# Reshaping a calmodulin minibinder, swap by swap

The target is calmodulin: MTDALSEEQIAEFKEAFSLFDKDGDGTITTKELGTVMRSLGQNPTEAELQDMINEVDADGNGTIDFPEFLTMMARKMKETDSEEEIREAFRVFDKDGNGFISAAELRHVMTNLGEKLTDEEVDEMIREADIDGDGQVNYEEFVAMMTSK

The starting design is a 74-residue minibinder: SERRRRIRRELRRLLFMMAALYEIHQELKRELERLEESGEGSEEELEEYRRMLKKIAKTVVRLFRRFFRVWREQ

Here is the predicted structure of the unmutated complex.
């Protein structure tokens, strides 16, 4: 057994799976498998995806149920501790790459998501993100904390 | 402490998930815009993109709020 799945991981996998379960019937398409895995921080190659599909699509019907998905994830999951991977995830939101996510950048992200938030809703979210009261989120200290012993 | 390790695992998980979902949202949004401009894609296909984008966007917003709340509580 490569890794045992925790209750927290199973809940996380269910959340990601549910995003792409269009009919609410407990299945996703094989075309959606890669997208679901990416939502969980994995980056499978096309060859890896095809191998996984061949192993679990026993019916040949182009769908995957949650138990099959869990089985795949239990074999494929590897914990990553890479500082660079953590920093890279933060950079998705840090437009100018300076180690901070500003209130303006957070607002830009929400606008890009197409969320039509009122000015008050944006201000509330910024207040939640502004941990030090300086209008910015310093993620380099977070990266250091995440990779320390 | 066990509590700090659990919080760090949760923060890491939330970070990777919201970053990945945001990138996926951007990719799908670009593809929808391409299909709308080219006139390709059936109306059913376009509507499916819109539904998926909305679900992903709401999830990313929720994850952001949770991430900063958990961060602030440490």
């Amino acid at each position: 057994m490569t890794d045992a799945l925790s209750e927290e991981q199973i809940a996380e996998f269910k959340e990601a799976f549910s995003l792409f379960d269009k009919d609410g019937d407990g299945t996703i398409t094989t075309k959606e498998l890669g997208t679901v895995m990416r939502s969980l921080g994995q980056n499978p190659t096309e060859a890896e995806l095809q191998d996984m599909i061949n192993e679990v699509d026993a019916d040949g019907n182009g769908t995957i149920d949650f138990p099959e998905f869990l089985t795949m994830m239990a074999r494929k999951m590897k914990e990553t501790d890479s500082e660079e991977e953590i920093r890279e995830a933060f950079r998705v939101f840090d437009k100018d790459g300076n180690g901070f996510i500003s209130a303006a950048e957070l607002r830009h992200v929400m606008t890009n998501l197409g969320e039509k938030l009122t000015d008050e809703e944006v201000d509330e979210m910024i207040r939640e993100a502004d941990i030090d009261g300086d209008g910015q989120v310093n993620y380099e200290e977070f990266v250091a904390m995440m990779t320390s012993k | 402490s066990e509590r700090r390790r659990r919080i760090r695992r949760e923060l890491r998980r939330l970070l990777f998930m919201m970053a990945a979902l945001y990138e996926i949202h951007q990719e799908l949004k670009r593809e929808l815009e391409r299909l709308e401009e080219s006139g390709e894609g059936s109306e059913e296909e376009l509507e499916e993109y819109r539904r998926m984008l909305k679900k992903i966007a709401k999830t990313v917003v929720r994850l952001f709020r949770r991430f900063f709340r958990v961060w602030r509580e440490q």

All structures and binding changes described here are computed predictions, not experimental measurements.

## Round 1: A20V/Q26D/K54R

In the binder's first helix, A20 rests against target S39 and Q26 grazes target N112. K54, in the second helix, has no lasting partner.

The predicted effect is negative, so the starting design stays. V20 reaches target R38 as well as S39, D26 and R54 make no steady contact, and binder R12 loses a hydrogen bond to the target backbone. An extra contact at one site need not improve the whole interface.

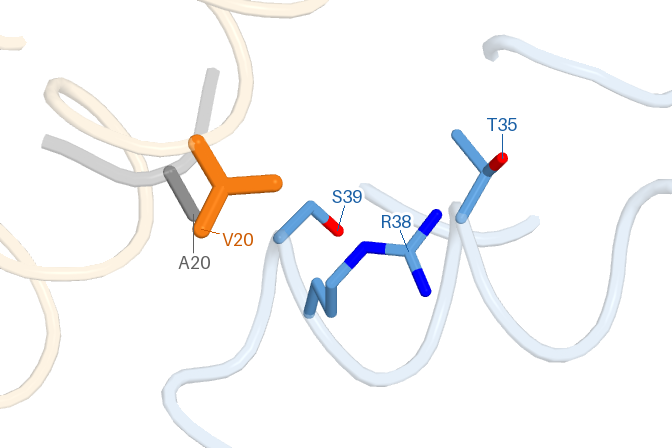
A20V beside target T35, R38 and S39, with the old side chain in gray, the new one in orange and target residues in blue. Dashes in these pictures mark polar contacts in a single prediction; a bond that most other predictions lack is treated as absent in the text.

## Round 2: R12H/R13Y/L15F

Binder R12 and R13 form salt bridges with target D81 and E12, respectively. Nearby on the first helix, L15 nestles against target I86, A89 and F90.

The modelled interface deteriorates, and the swaps are dropped. The variant cannot be placed reliably on the target. Removing two salt bridges or crowding the leucine's site could each be responsible.

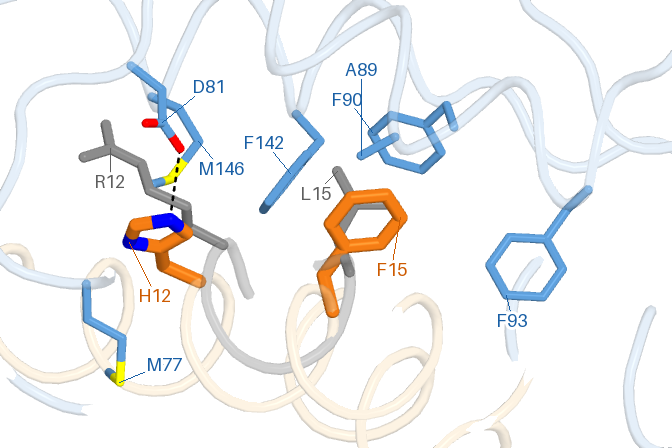
R12H and L15F near target D81, A89, F90 and M146.

## Round 3: L15N/A19L/I24K

Along the first helix, L15 and A19 cover a hydrophobic target patch made of I86, A89, F90, V92 and F93. Binder I24 lies against target T35, R38 and S39.

This set is predicted to be strongly deleterious and is discarded. No dependable binding arrangement emerges. Plausibly, asparagine and lysine are too polar for these packed sites, while leucine needs more room than alanine leaves.

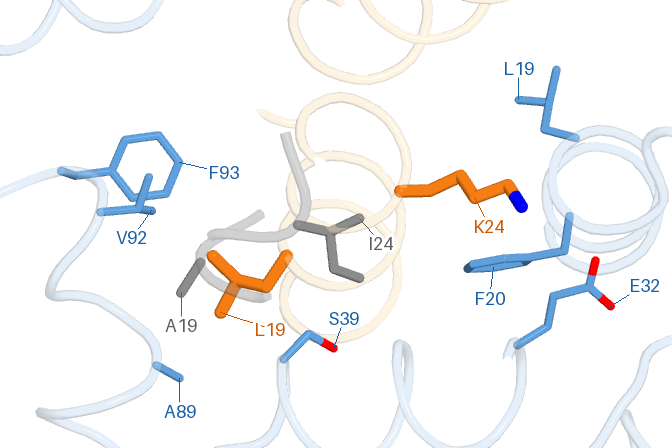
A19L and I24K with target F20, S39, A89, V92 and F93.

## Round 4: F16Y/F68H

Binder F16 touches target T80, E85, I86 and A89. On the second helix, F68 meets target A129 and V137.

The predicted effect is neutral, and neither swap is kept. Y16 retains most of the old contacts, while H68 shifts to target E124, M125 and E128, hydrogen bonding with the last. Both positions seem able to accept a more polar ring.

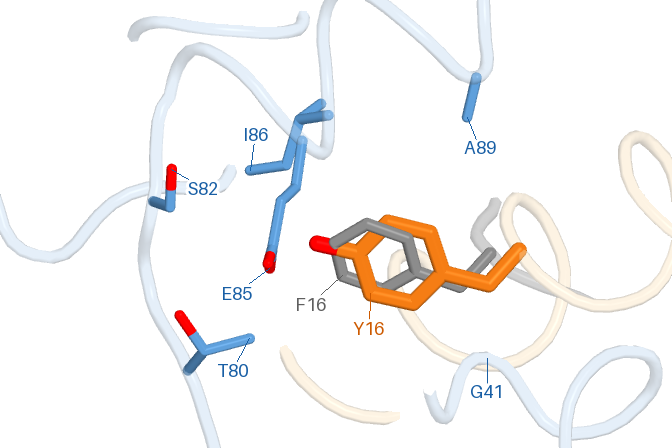
F16Y among target T80, E85, I86 and A89.

## Round 5: Q26L/F68V

Binder Q26 only brushes target N112, while the ring of binder F68 leans on target A129 and V137.

The modelled interaction is essentially unchanged, so the starting design stands. L26 remains peripheral, and V68 just reaches target M125. Together with round 4, this suggests that phenylalanine is not essential at position 68.

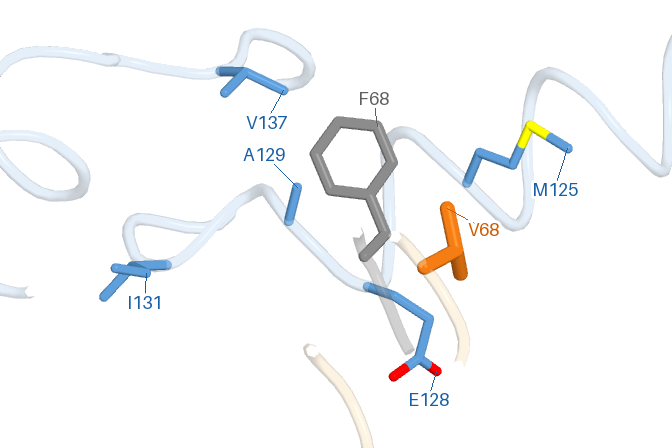
F68V alongside target M125, A129 and V137.

## Round 6: R12K/L15A/L21V

Binder R12 pairs with target D81 and hydrogen bonds to the backbone of target M146. Binder L15 sits on target I86, A89 and F90, and binder L21 on target L19 and S39.

The swaps are expected to reduce affinity sharply and are rejected. The resulting complex is too uncertain to read. Shortening two leucines probably leaves gaps, and lysine offers fewer hydrogen bonds than arginine.

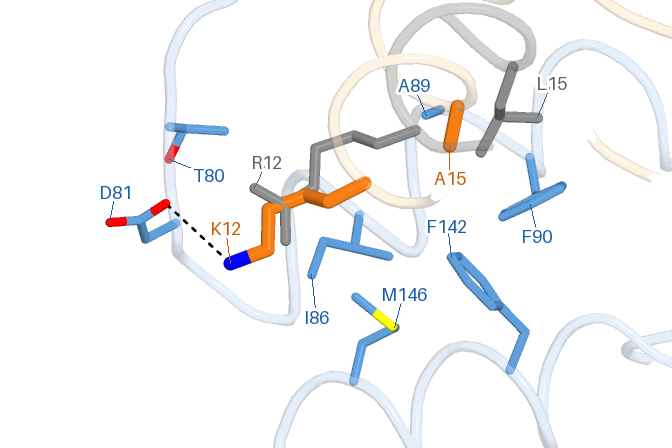
R12K and L15A near target D81, I86, F90 and M146.

## Round 7: M18K/A19G/A57V

Binder M18 and A19 both contact target F93, with the alanine also touching target A89 and V92. In the second helix, A57 faces target L113 and E115.

The predicted effect is strongly negative, and nothing is carried forward. With no trustworthy placement, the reasons are guesses: lysine brings charge to a hydrophobic patch, glycine tends to destabilize helices, and valine may crowd its neighbors.

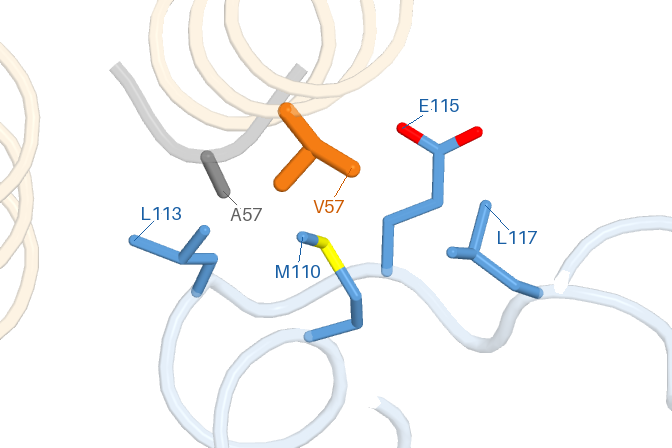
A57V beside target M110, L113, E115 and L117.

## Round 8: R13Q/F64N

Binder R13 makes its salt bridge with target E12. Binder F64 presses into a hydrophobic cluster of target F93, L106 and M110.

The modelled interaction gets weaker, leaving the starting design in place. Q13 hydrogen bonds to the backbone of target L40, and N64 touches target M110 and M125. A small amide is probably a poor substitute for a nonpolar ring here, though the lost salt bridge may also matter.

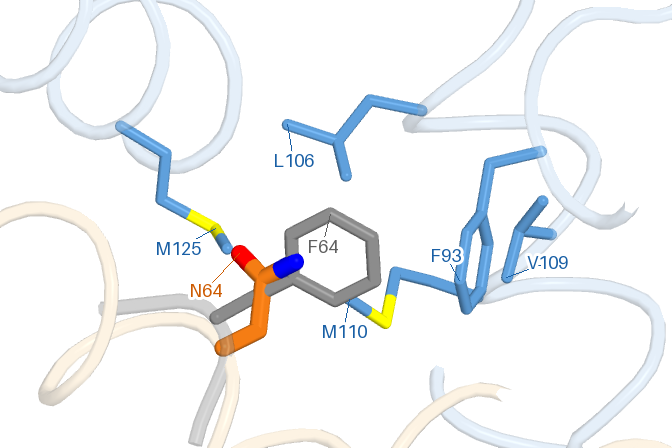
F64N among target F93, L106, M110 and M125.

## Round 9: M17Q/W71M

Binder M17 contacts target A16. Near the end of the second helix, W71 spreads across target I131, F142 and M145.

The modelled interface improves, making this the best design so far, and both swaps carry forward. Q17 settles against target L40, while M71 keeps only target F142. Binder L11 gains target M146, and binder F64 gains target M125. Flexible methionine may let neighboring side chains fit better, but either swap could account for the gain.

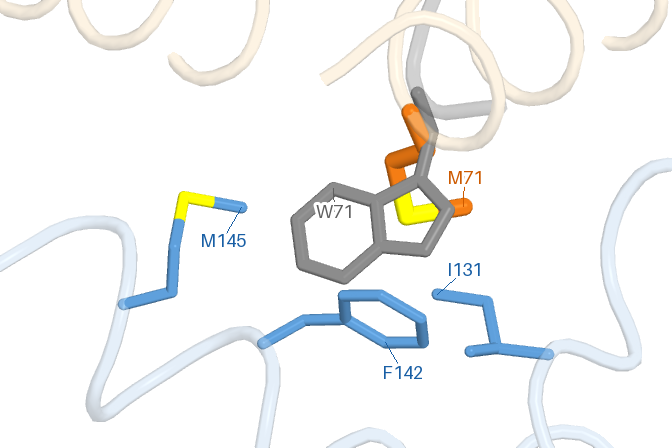
W71M with target I131, F142 and M145.

## Round 10: R4S/R65A

R4, near the binder's N terminus, has no steady partner. On the second helix, R65 lies against target M125.

The pair is predicted to be neutral and is not adopted. Neither new residue holds a target contact. Binder R8 gains a hydrogen bond to the backbone of target K149, while binder R12 loses its salt bridge. The two replaced arginines appear to contribute little.

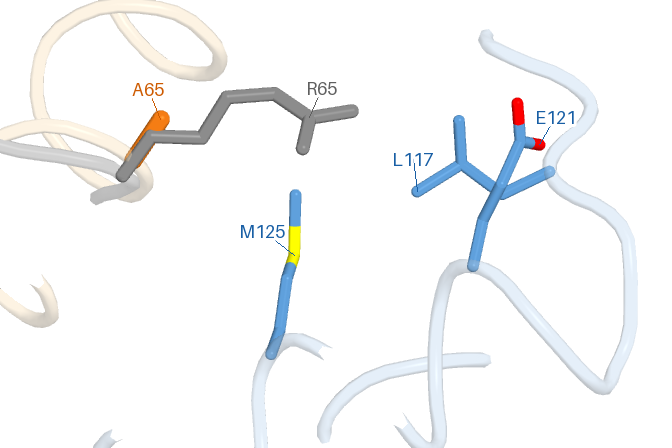
R65A near target L117, E121 and M125.

## Round 11: R8K/T59V/V60T

Binder R8 touches target M145 and hydrogen bonds to target S148. In the second helix, T59 skims target E15 and L19, and binder V60 rests on target L113.

These swaps are expected to enhance affinity, and all three join the best design so far. K8 keeps the arginine's contacts and adds a hydrogen bond to the backbone of target S148. V59 sits more firmly on target E15, and T60 retains target L113. The added bond and closer packing may both help.

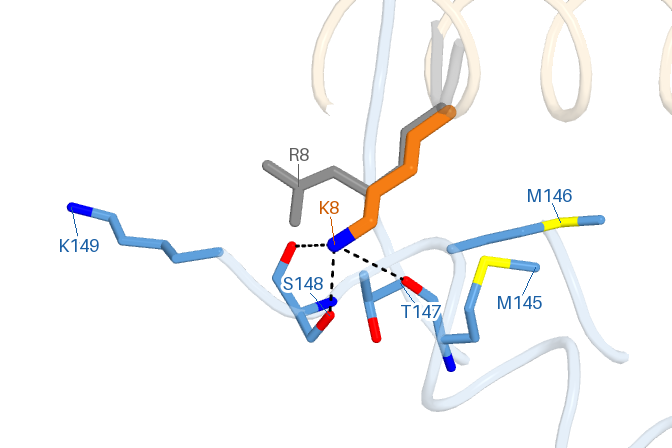
R8K beside target M145, M146 and S148.

## Round 12: K8E/R13A/A19L

Binder K8 hydrogen bonds to target S148, binder R13 pairs with target E12, and binder A19 tucks against target A89, V92 and F93.

The set is predicted to be deleterious and is left behind. E8 loses both hydrogen bonds, A13 has no steady partner, and L19 no longer meets target F93. Losing positive charge probably hurts against so acidic a target, and leucine may fit poorly in the alanine's place.

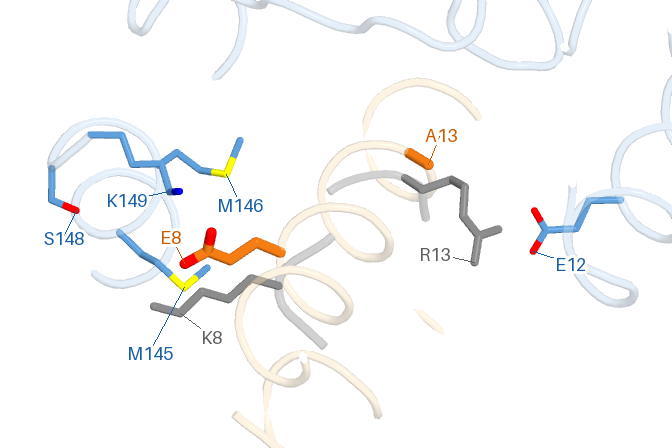
K8E and R13A with target E12, M145 and S148.

## Round 13: L11Q/I24L/R72D

Binder L11 contacts target M145, and binder R72 lies along target E128. Binder I24 fits among target F20, T35, R38 and S39.

The modelled interaction weakens, so the round 11 design stays. Q11 grazes target M146, L24 keeps only target T35, and binder E27 loses its salt bridge to target R38. Isoleucine's shape may matter at position 24, and D72 places an acid beside target E128, which is probably unfavorable too.

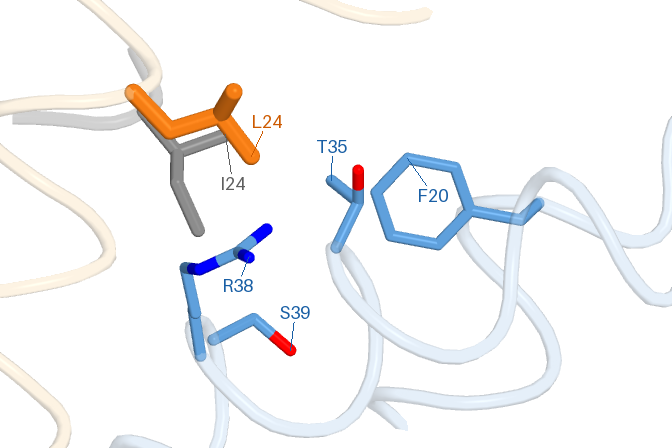
I24L among target F20, T35, R38 and S39.

## Round 14: F16E/M71Y/R72H

Binder F16 covers target T80, E85, I86 and A89. On the second helix, M71 meets target F142 and R72 meets target E128.

The predicted effect is negative, and the swaps are set aside. Y71 adds target A129 and M145, but H72 hardly reaches target E128, and E16 sits close to the like charge of target E85. Trading aromatic packing for repulsion is a likely cost.

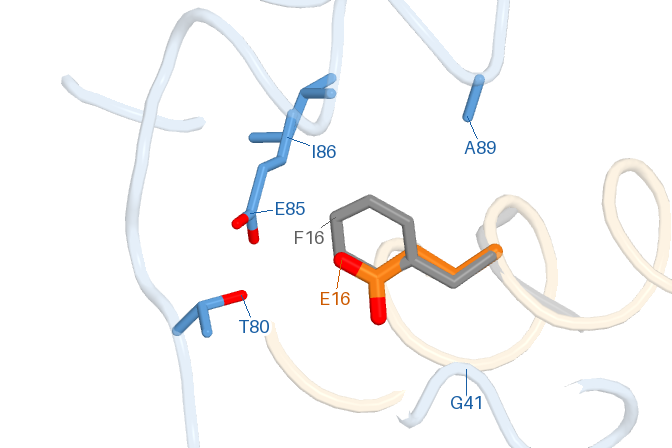
F16E beside target T80, E85, I86 and A89.

## Round 15: Q17D/Y22F

Binder Q17 touches target L40. Binder Y22 contacts target V92, F93, V109, N112 and L113, and hydrogen bonds to that asparagine.

The modelled interface deteriorates markedly, and neither swap survives. F22 keeps the packing but loses the hydrogen bond, D17 has no lasting contact, and the salt bridge from binder E27 to target R38 disappears. The missing hydroxyl, the added negative charge or both could be to blame.

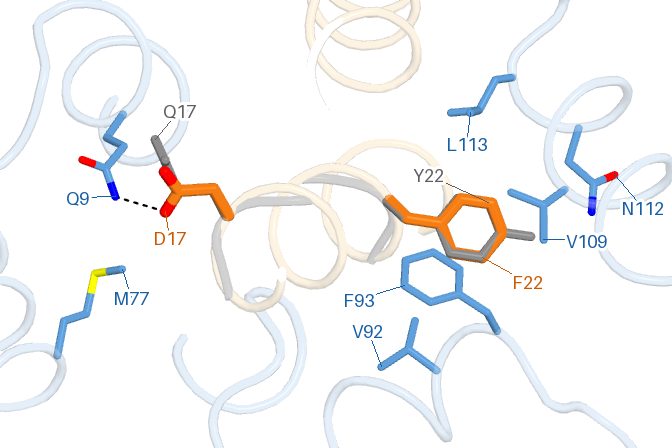
Y22F and Q17D near target Q9, M77, F93 and N112, with the old binder overlaid on the new pose.

## Round 16: K58R/F64K/R72K

All three sites are on the second helix. K58 brushes target E115, F64 sits among target F93, L106, V109 and M110, and binder R72 leans on target E128.

A large drop in affinity is expected, and the set is rejected. No reliable bound structure emerges. Two swaps preserve charge, so the likeliest culprit is F64K, which would put a charge into a hydrophobic cluster.

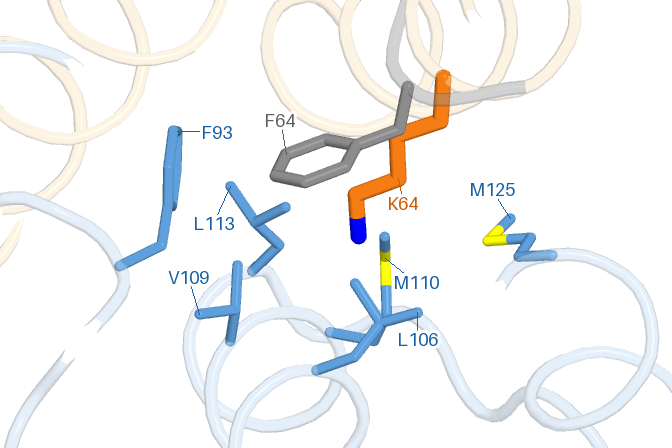
F64K with target F93, L106, V109 and M110, the variant overlaid on the earlier design's pose.

## Round 17: R13Y/A57V/R72N

Binder R13 pairs with target E12. On the second helix, A57 touches target L113 and R72 touches target E128.

The modelled interaction gets weaker, and the round 11 design holds. Each new residue keeps the same partner, but Y13 offers a hydrogen bond in place of a salt bridge. Although binder R9 and R12 gain salt bridges, these may not make up for removing two arginines near target acids.

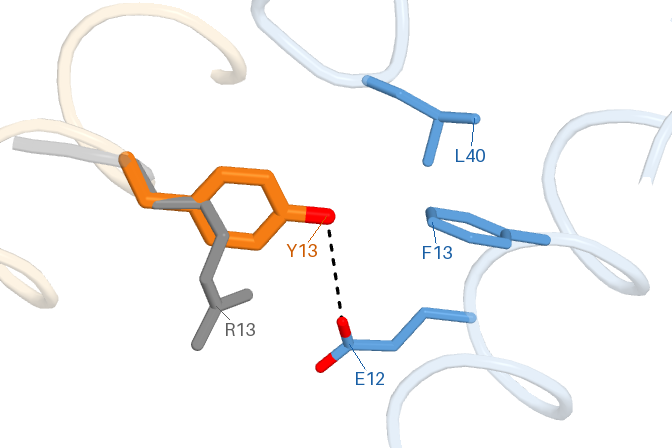
R13Y near target E12, F13 and L40.

## Round 18: L11Q/K55R/F64L

Binder L11 rests on target M145, and binder K55 lightly touches target S18 and L19. Binder F64 contacts target F93, L106, V109 and M110.

The combination is predicted to be beneficial and becomes the best design so far. Q11 moves to target M146, while R55 lies against target L19 and hydrogen bonds to its backbone. L64 keeps only target F93 but, unlike asparagine or lysine, remains nonpolar. The arginine's new bond may help, though no swap is isolated. L11Q also appeared in round 13, with different companions and the opposite outcome.

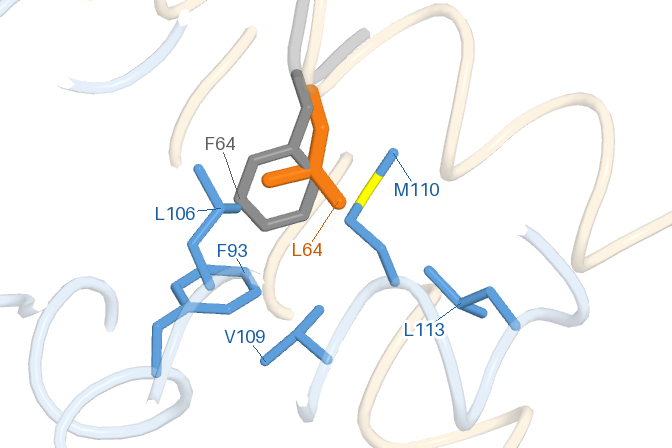
F64L among target F93, L106, V109 and M110.

## Round 19: G41A/F67H

G41, in the binder's connecting loop, has no steady target contact. Binder F67 lies against target F90 and M146.

The modelled interaction gets much weaker, and both swaps are dropped. A41 still has no partner, and H67 shifts to target F142. Histidine may be too polar for this site, or the loop may need glycine's flexibility, something the contacts cannot reveal.

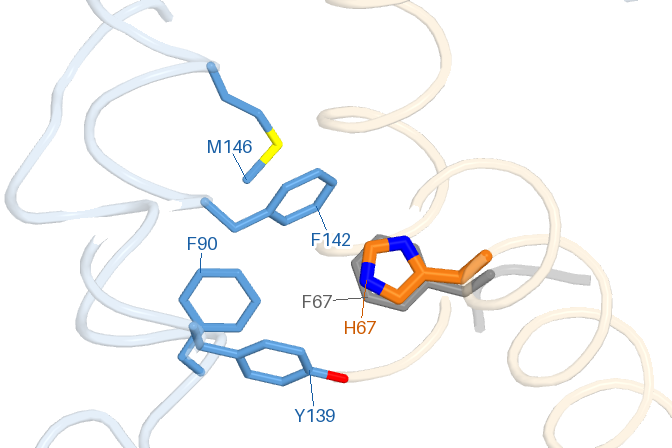
F67H beside target F90, F142 and M146.

## The final design

The best design overall comes from round 18 and carries R8K/L11Q/M17Q/K55R/T59V/V60T/F64L/W71M. Its interface is predicted with confidence, and its modelled interaction is far stronger than the starting design's.

Its sequence is: SERRRRIKREQRRLLFQMAALYEIHQELKRELERLEESGEGSEEELEEYRRMLKRIAKVTVRLLRRFFRVMREQ

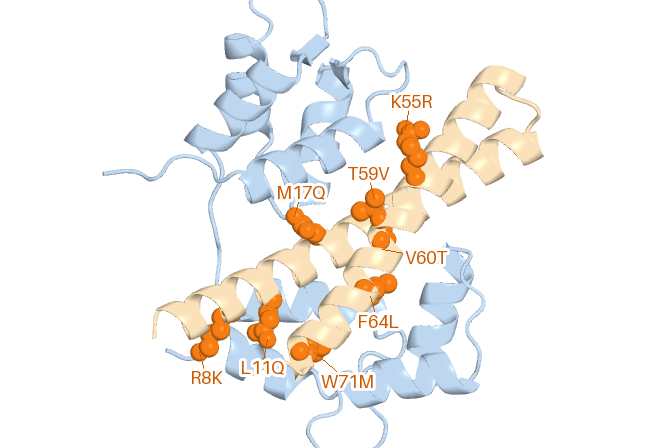
The final complex, with calmodulin in pale blue, the binder in pale orange and side chains that differ from the start as orange spheres.

## What calmodulin wants from a binder

Because the swaps came in groups, lessons about single positions are inferences. The predictions favor a hydrophobic face on the binder's first helix, where L15, F16, M18, A19 and Y22 cover the target patch from I86 to F93. They point to leucine at 15, an aromatic ring at 16, alanine at 19 and tyrosine at 22, whose hydroxyl can bond to target N112. Isoleucine suits position 24, against target T35, R38 and S39. On the second helix, nonpolar side chains are favored at 64 and 67, while 68 is more forgiving. Bulk seems optional at 64 and 71, where leucine and methionine serve.

Around this core, the predictions favor positive side chains: binder R13 and R72 beside target acids, and binder K8, R12 and R55 donating hydrogen bonds to the target backbone. They argue against adding acids at binder positions 8, 16, 17 or 72, resizing 15 or 19, and putting polar or charged groups at 15, 18, 64 or 67.